Target: amino acid adenylation domain protein from Gammaproteobacteria

Target sequence: MSNDKAILPSEIEKNIISIWRTVLNNPKVSIQENFFDAGGNSLLMSKVYREIKNKMESPISIVDLFQYPTVQMLSKRISEIHAGKSSSKK

Starting nanobody, numbered sequentially along the chain: QVQLVESGGGLVQAGGSLRLSCAASRRDDSIFARAWFRQAPGKEREFVAKIGLVFGRTTYGDSVKGRFTISRDKGKNTVYLQMDSLKPEDTAVYYCAAGDRATPITGPSDYDYWGQGTQVTVSS

Modelled complex:
């Protein structure tokens, strides 16, 4: 598969896990852990949301973060949003 | 710590083209943007172009818009600046930079890592 056409969830995972580990102050959080099980709460999720918007320029909503509470799930969601927008543009 | 190395500078005639490269010594997942700046003698460092590393969104300075193209090679941690329709006014030392956010940020103080620069000279 060509990386030129789509951003793979695995590429997004690297960026999201970095943000989560910083916000949670926990360098051992895995991509499969639930945010709230890893020590997160609603306040920390709001910090994650702002970091994703600023660092990645992502069009994600705060609702997406609660609906997709692992790095793996969220990264797939972000990849899907970007693919829907990117596939119609040159 | 990430090190940035520019290459591809040189002497070119007005109307010509040149391609700059900026290699990063390693991948750093806390870096979300790469940029090019330039500085002519006696002038302040001027924003040229930025690319966000996740979605590839680009921003250009007004003086280069439509003539310069920033791009990247994900596999080699390398960013490029394709410079077309060069003018004598483009003569400067070109610096690449890296920073921790991709929102449109055009100030040099927003970037944490800098290369040593490569000279571009455009003769009339």
């Amino acid at each position: 598969m060509s990386n030129d056409k789509a951003i793979l969830p695995s590429e997004i995972e690297k960026n999201i896990i970095s943000i989560w580990r910083t916000v949670l102050n926990n360098p051992k959080v895995s991509i499969q852990e639930n945010f709230f099980d890893a020590g997160g709460n609603s306040l920390l999720m709001s910090k994650v949301y702002r970091e994703i918007k600023n660092k990645m320029e992502s069009p994600i909503s705060i609702v997406d973060l609660f609906q997709y509470p692992t790095v793996q799930m969220l990264s797939k969601r972000i990849s899907e949003i970007h693919a829907g927008k990117s596939s119609s543009k040159k | 710590q990430v090190q940035l190395v520019e290459s591809g500078g040189g002497l070119v005639q007005a109307g010509g083209s040149l391609r700059l490269s900026c290699a990063a010594s390693r991948r750093d997942d806390s870096i979300f943007a790469r940029a090019w700046f330039r500085q002519a003698p006696g002038k302040e460092r001027e924003f040229v172009a930025k690319i966000g590393l996740v979605f590839g969104r680009t921003t250009y300075g007004d003086s280069v818009k439509g003539r310069f193209t920033i791009s990247r090679d994900k596999g080699k941690n390398t960013v490029y600046l394709q410079m077309d329709s060069l003018k004598p006014e483009d003569t400067a030392v070109y610096y690449c930079a890296a920073g921790d956010r991709a929102t449109p940020i055009t100030g040099p103080s927003d970037y944490d890592y800098w290369g040593q620069g490569t000279q571009v000279t455009v003769s009339s």

All structures and effects on binding here are computed, not measured, with each verdict reflecting how a structure prediction model rates the interface.

## Candidate 1

Is p.Val54Thr + p.Pro104His favourable or unfavourable for binding?

Prediction: Neither; it looks neutral, and the starting design remains the incumbent. In the binder's CDR2, Val54 rests against target Met56. Threonine, similar in shape, keeps that contact and adds a hydrogen bond to target Asn15. In CDR3, Pro104 grazes target Glu57, while histidine finds no lasting partner. The new bond may only repay the cost of shedding water.

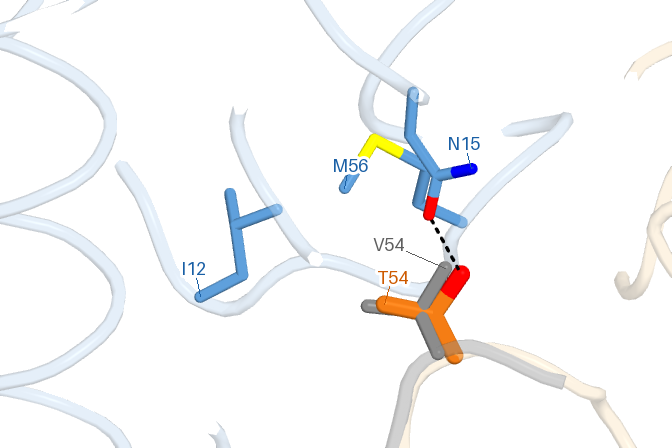
The p.Val54Thr mutation, with the old side chain gray, the new one orange, and target Ile12, Asn15 and Met56 blue. The close-ups each come from a single predicted structure, whose polar contacts are dashed; the discussion ignores those that don't recur across predictions.

## Candidate 2

Does p.Phe32Arg + p.Arg101Gln + p.Thr103Glu improve binding?

Prediction: No, a large regression. In the incumbent, CDR1's Phe32 lies against target Asn15, Lys55 and Met56. CDR3's Arg101 also meets target Lys55, and Thr103 bonds backbone to backbone with target Asn54. The variant cannot be placed reliably. Putting a charge where a ring sat may be costly, but any of the mutations could contribute.

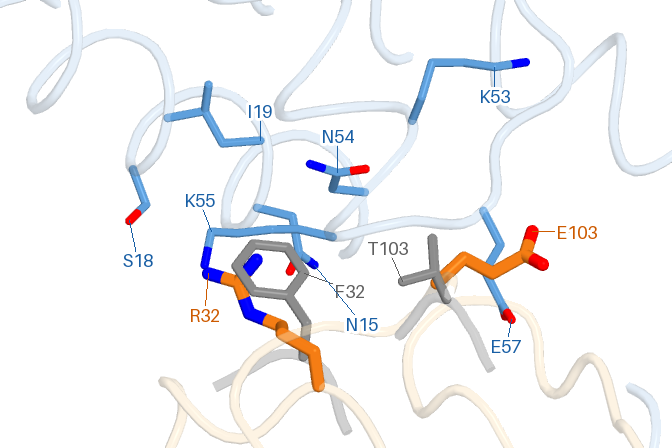
Mutations p.Phe32Arg + p.Thr103Glu, with target Asn15, Asn54 and Lys55.

## Candidate 3

What is your verdict on p.Ser30Tyr + p.Asp100Gly: help, hindrance or neither?

Prediction: A hindrance. CDR1's Ser30 has no stable contact to lose, but CDR3's Asp100 holds target Lys55 through a salt bridge and a backbone hydrogen bond. Glycine removes the charge and may loosen the loop, although the variant's position is too uncertain to confirm this.

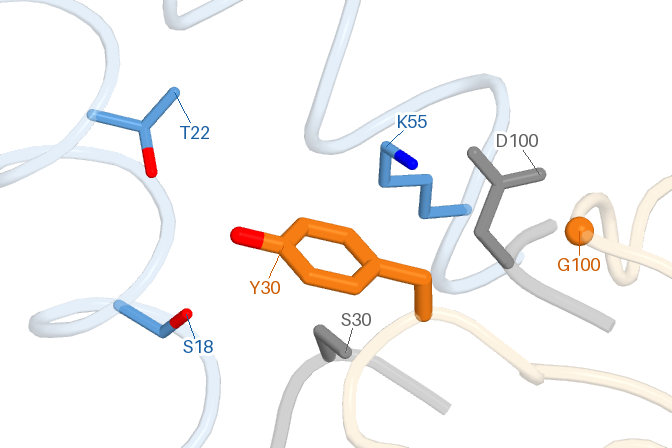
Mutations p.Ser30Tyr + p.Asp100Gly, with target Ser18, Thr22 and Lys55.

## Candidate 4

Is p.Asp29Tyr + p.Phe32Asp an upgrade?

Prediction: No, a steep downgrade. CDR1's Asp29 only brushes target Asn15, so suspicion falls on binder position 32, where a short carboxylate seems a poor substitute for a ring beside target Met56. No dependable arrangement emerges for the variant.

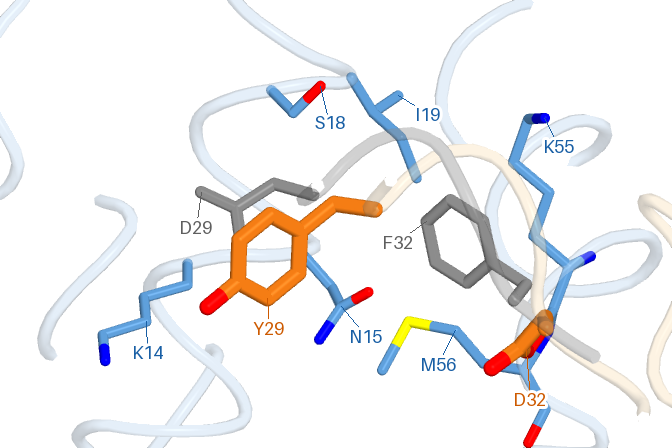
Mutations p.Asp29Tyr + p.Phe32Asp, with target Asn15, Lys55 and Met56.

## Candidate 5

Would you call p.Ser30Asp + p.Ala102Met favourable or unfavourable?

Prediction: Strongly unfavourable. CDR3's Ala102 sits against target Glu57, and its backbone bonds to those of target Asn54 and Lys55. So close an approach may leave no room for methionine. The new contacts are unresolved, and the added charge at binder position 30 could also matter.

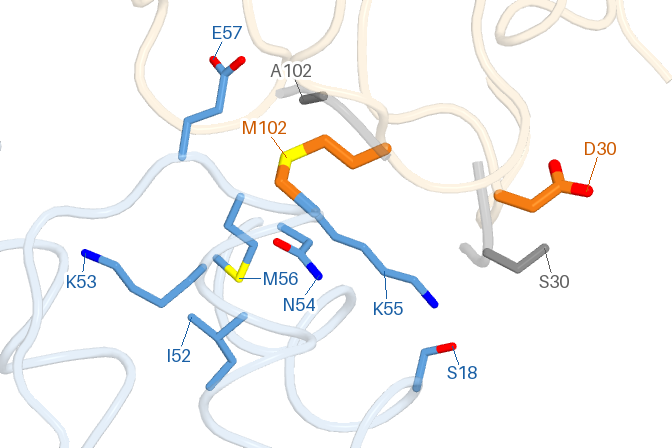
Mutations p.Ser30Asp + p.Ala102Met, with target Asn54, Lys55 and Glu57.

## Candidate 6

Does p.Asp29Trp + p.Phe32Gly + p.Phe55Tyr represent an improvement?

Prediction: No, a major regression. CDR2's Phe55 nestles among target Ile7, Met56, Ser58, Ile78 and His82, a largely hydrophobic patch that may not welcome tyrosine's hydroxyl. Meanwhile, CDR1 loses the Phe32 ring and gains bulk at position 29. Without a trustworthy model of the complex, these effects remain tangled.

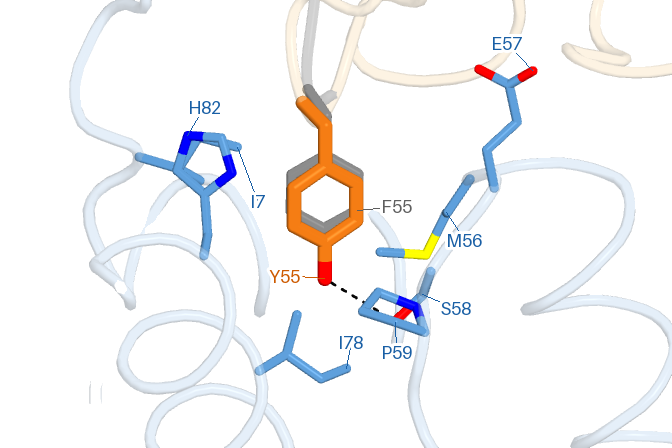
The p.Phe55Tyr mutation, with target Ile7, Met56, Ile78 and His82.

## Candidate 7

Is p.Phe32Gly + p.Phe55Leu + p.Arg101Tyr a help, a hindrance or neither?

Prediction: A severe hindrance. Both binder rings that contact target Met56 disappear, as does the arginine alongside target Lys55. Leucine is still hydrophobic but lacks phenylalanine's broad face, and glycine offers no side chain. Lost packing is a plausible cause, though the variant's placement is unclear.

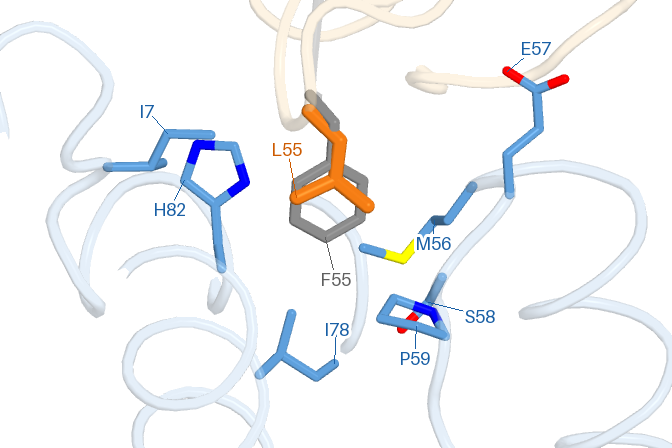
The p.Phe55Leu mutation, with target Ile7, Met56, Ile78 and His82.

## Candidate 8

Would p.Phe55His + p.Asp100Glu be an upgrade?

Prediction: No, a large downgrade. Histidine offers a more polar ring to the patch around target Ile7 and Ile78. Glutamate keeps the charge of binder Asp100 but reaches farther, perhaps misaligning the salt bridge to target Lys55. Modest as these changes look, the complex is no longer modelled with confidence.

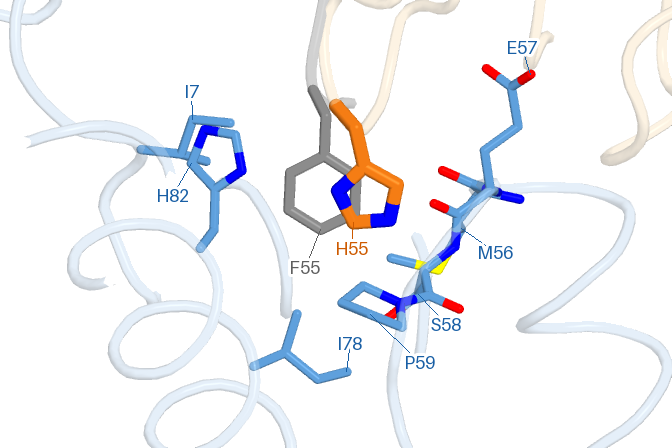
The p.Phe55His mutation, overlaid on the incumbent's pose, with target Ile7, Met56 and Ile78.

## Candidate 9

Is p.Phe32Lys + p.Val54Ile favourable or unfavourable?

Prediction: Unfavourable. Both original binder residues touch target Met56. Lysine brings a flexible, positive side chain near target Lys55, while isoleucine adds bulk in CDR2. Poorer packing, repulsion or crowding could be responsible; the variant's geometry is too doubtful to choose among them.

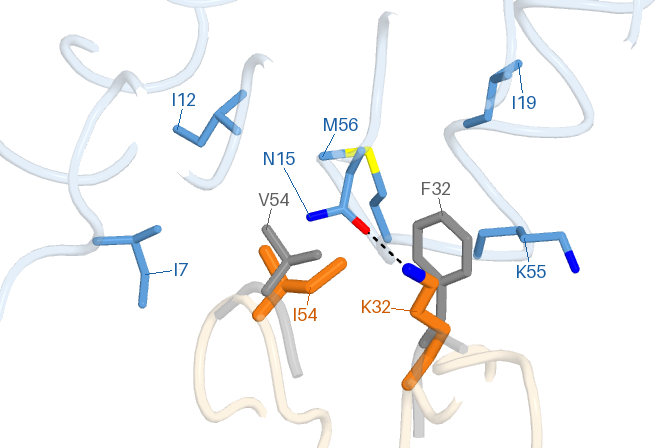
Mutations p.Phe32Lys + p.Val54Ile, with target Asn15, Lys55 and Met56.

## Candidate 10

Does p.Phe32Thr + p.Gly52Val improve on the incumbent?

Prediction: No, a sharp regression. Threonine is probably too small to cover the surface under binder Phe32. CDR2's Gly52 skims target Glu57, and a branched side chain there might disturb that glutamate's salt bridge with binder Lys50. No reliable fit is found to check either idea.

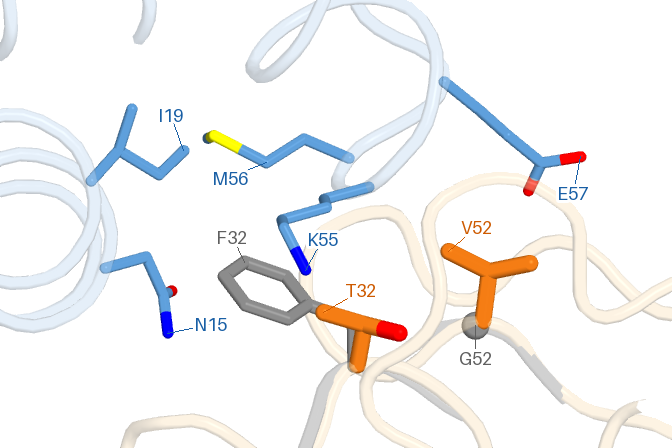
Mutations p.Phe32Thr + p.Gly52Val, overlaid on the incumbent's pose, with target Asn15, Met56 and Glu57.

## Candidate 11

How would you judge p.Phe32Trp + p.Ile105Val: help, hindrance or neither?

Prediction: A help, and this becomes the incumbent. Trp32 keeps the contacts with target Asn15, Lys55 and Met56 and also reaches Ile19 on a target helix. CDR3 position 105 has no persistent contact before or after. The larger aromatic surface probably explains the gain, though it is not tested alone. The gain comes despite binder Ala102 losing its backbone bond with target Lys55.

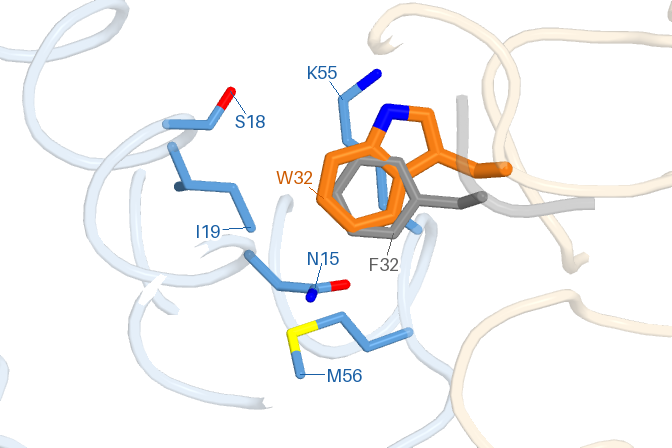
The p.Phe32Trp mutation, with target Asn15, Ile19, Lys55 and Met56.

## Candidate 12

Is p.Thr103Arg + p.Pro104Arg an upgrade?

Prediction: Yes, an upgrade, and both mutations join the incumbent. Like threonine, Arg103 lies against target Asn54 and bonds to its backbone. It adds a further hydrogen bond to that residue and trades contact with target Glu57 for Lys53. Arginine's reach and bonding may outweigh the repulsion from that nearby lysine. Binder position 104 makes no steady contact either way, so any contribution from it is unexplained.

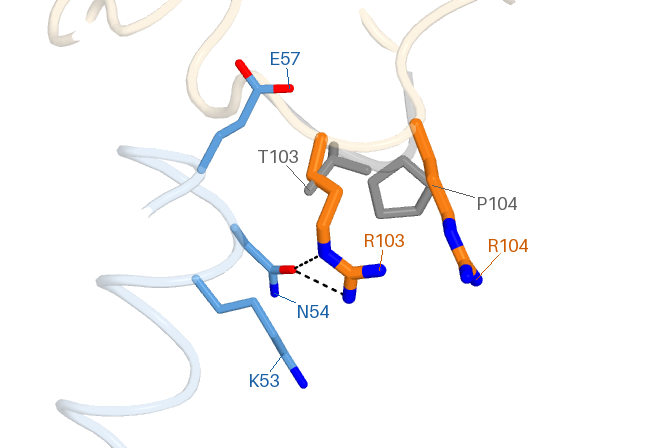
Mutations p.Thr103Arg + p.Pro104Arg, with target Lys53, Asn54 and Glu57.

## Candidate 13

Do you expect p.Gly52Ile + p.Arg57Asp + p.Arg103Ser to be favourable or unfavourable?

Prediction: Very unfavourable. CDR2's Arg57 leans on target Glu57 and hydrogen-bonds to its backbone; aspartate would set one negative charge beside another. Isoleucine may crowd the same glutamate, and serine lacks the reach of Arg103 toward target Lys53. These are inferences, since the variant has no well-defined placement.

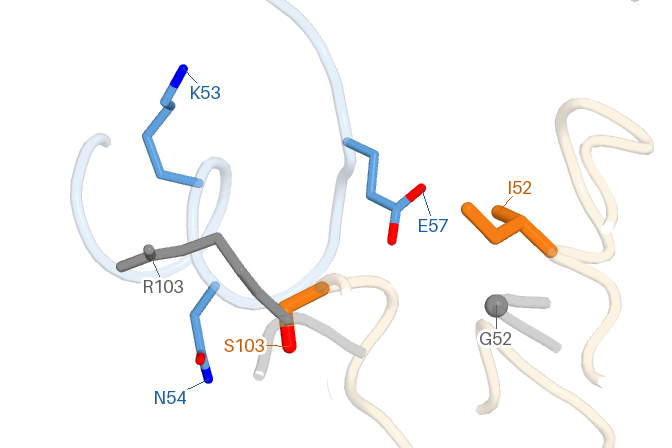
Mutations p.Gly52Ile + p.Arg103Ser, with target Lys53, Asn54 and Glu57.

## Candidate 14

Is binding improved by p.Ala102Val + p.Arg103Gly?

Prediction: No, a large regression. Both binder positions pair with the backbone of target Asn54. Valine's branching may obstruct that pairing, while glycine removes the side chain lying along target Lys53 and Asn54. How the altered loop sits remains uncertain.

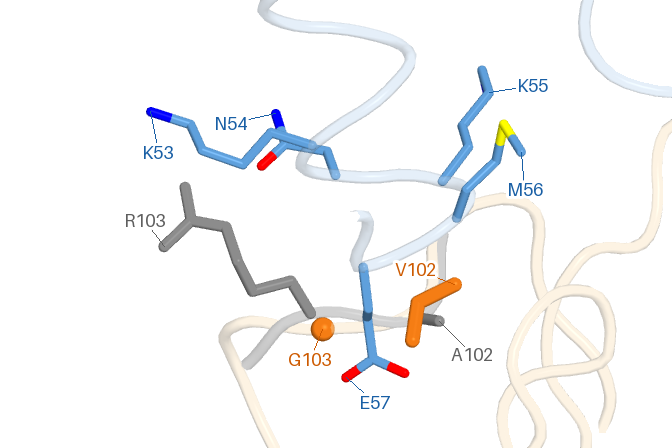
Mutations p.Ala102Val + p.Arg103Gly, overlaid on the incumbent's pose, with target Lys53, Asn54 and Glu57.

## Candidate 15

What do you make of p.Val54Ala + p.Arg103Gly: help, hindrance or neither?

Prediction: A major hindrance. The incumbent's Val54 touches target Asn15 and Met56, but alanine reaches only Met56. Gly103 merely grazes target Asn54 and Glu57, giving up arginine's packing and hydrogen bonds. Even the backbone bond goes, suggesting that a side chain here helps hold the loop in position.

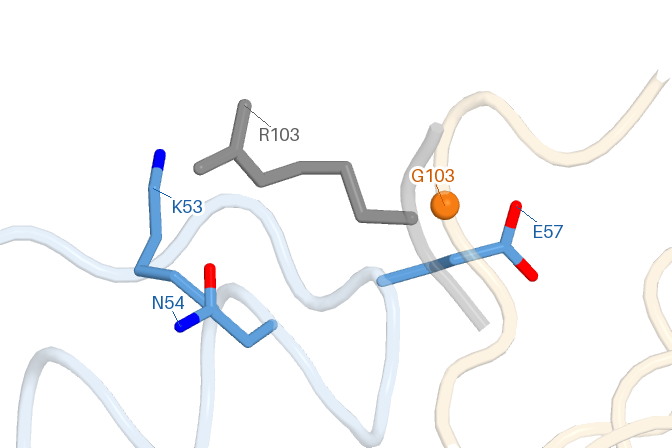
The p.Arg103Gly mutation, with target Lys53, Asn54 and Glu57.

## Candidate 16

Does p.Ala33Val + p.Arg57Ile + p.Gly107Arg count as an upgrade?

Prediction: Yes, an upgrade, and all three mutations are carried forward. Binder Ile57 stays against target Glu57 but loses arginine's hydrogen bond, so nonpolar contact appears sufficient there. Positions 33 in CDR1 and 107 in CDR3 have no sustained target contact in either design. The contacts do not explain this gain.

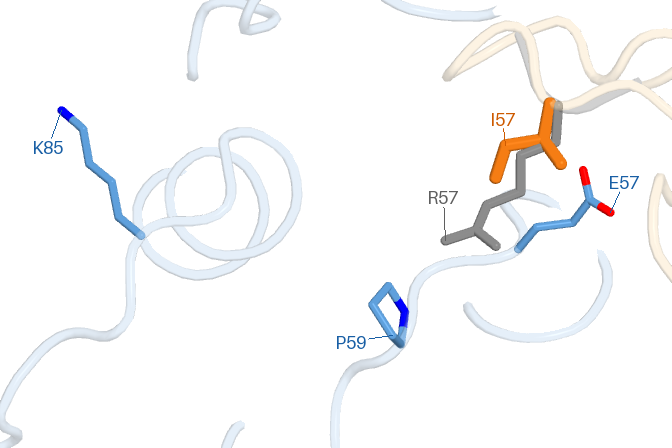
The p.Arg57Ile mutation, with target Glu57, Pro59 and Lys85.

## Candidate 17

Is p.Trp32Leu + p.Gly52Leu favourable or unfavourable?

Prediction: Strongly unfavourable, so the incumbent stays. Leucine probably cannot span target Asn15, Ile19, Lys55 and Met56 as tryptophan does, and bulk at binder position 52 may again crowd target Glu57. The variant finds no convincing orientation, and neither mutation can be blamed alone.

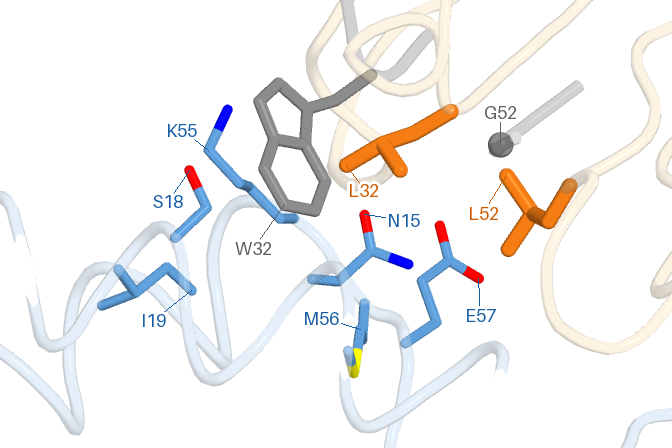
Mutations p.Trp32Leu + p.Gly52Leu, with target Ile19, Met56 and Glu57.

## What the target wants

The best design is candidate 16, predicted to bind far better than the start. It carries p.Phe32Trp + p.Ala33Val + p.Arg57Ile + p.Thr103Arg + p.Pro104Arg + p.Ile105Val + p.Gly107Arg.

Final sequence: QVQLVESGGGLVQAGGSLRLSCAASRRDDSIWVRAWFRQAPGKEREFVAKIGLVFGITTYGDSVKGRFTISRDKGKNTVYLQMDSLKPEDTAVYYCAAGDRARRVTRPSDYDYWGQGTQVTVSS

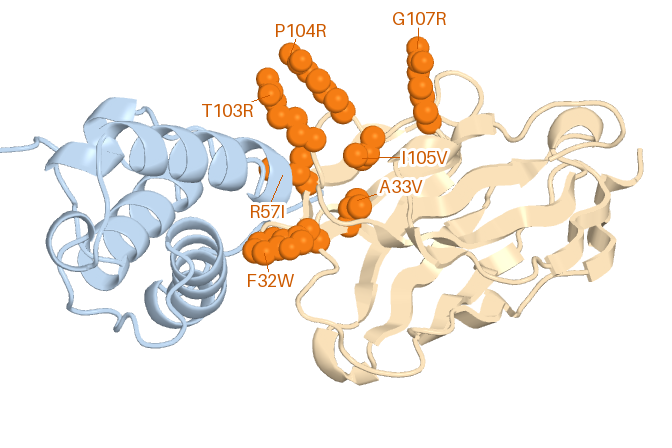
The final complex, with the target pale blue, the binder pale orange, and side chains that differ from the start as orange spheres.

The predictions favour aromatic binder residues around target Met56: tryptophan at 32, extending to target Ile19, and phenylalanine at 55, among target Ile7, Ile12, Ile78 and His82. Valine suits binder position 54, where threonine also seems tolerated.

In CDR3, they favour keeping Asp100 and Arg101 against target Lys55, a small alanine at 102 and a long arginine at 103, the latter pair bonding to the backbone of target Asn54. Binder position 57 accepts isoleucine. Binder Lys50 and framework Lys74 retain modelled salt bridges to target Glu57 and Glu11, respectively, though neither is varied.

The predictions discourage non-aromatic residues at binder position 32, replacing Phe55 or Asp100, bulk at 52 or 102, aspartate at 57, and glycine, serine or glutamate at 103. Because every candidate combines mutations, these preferences are inferred, and the firmest is the one that recurs most: a broad aromatic side chain at position 32.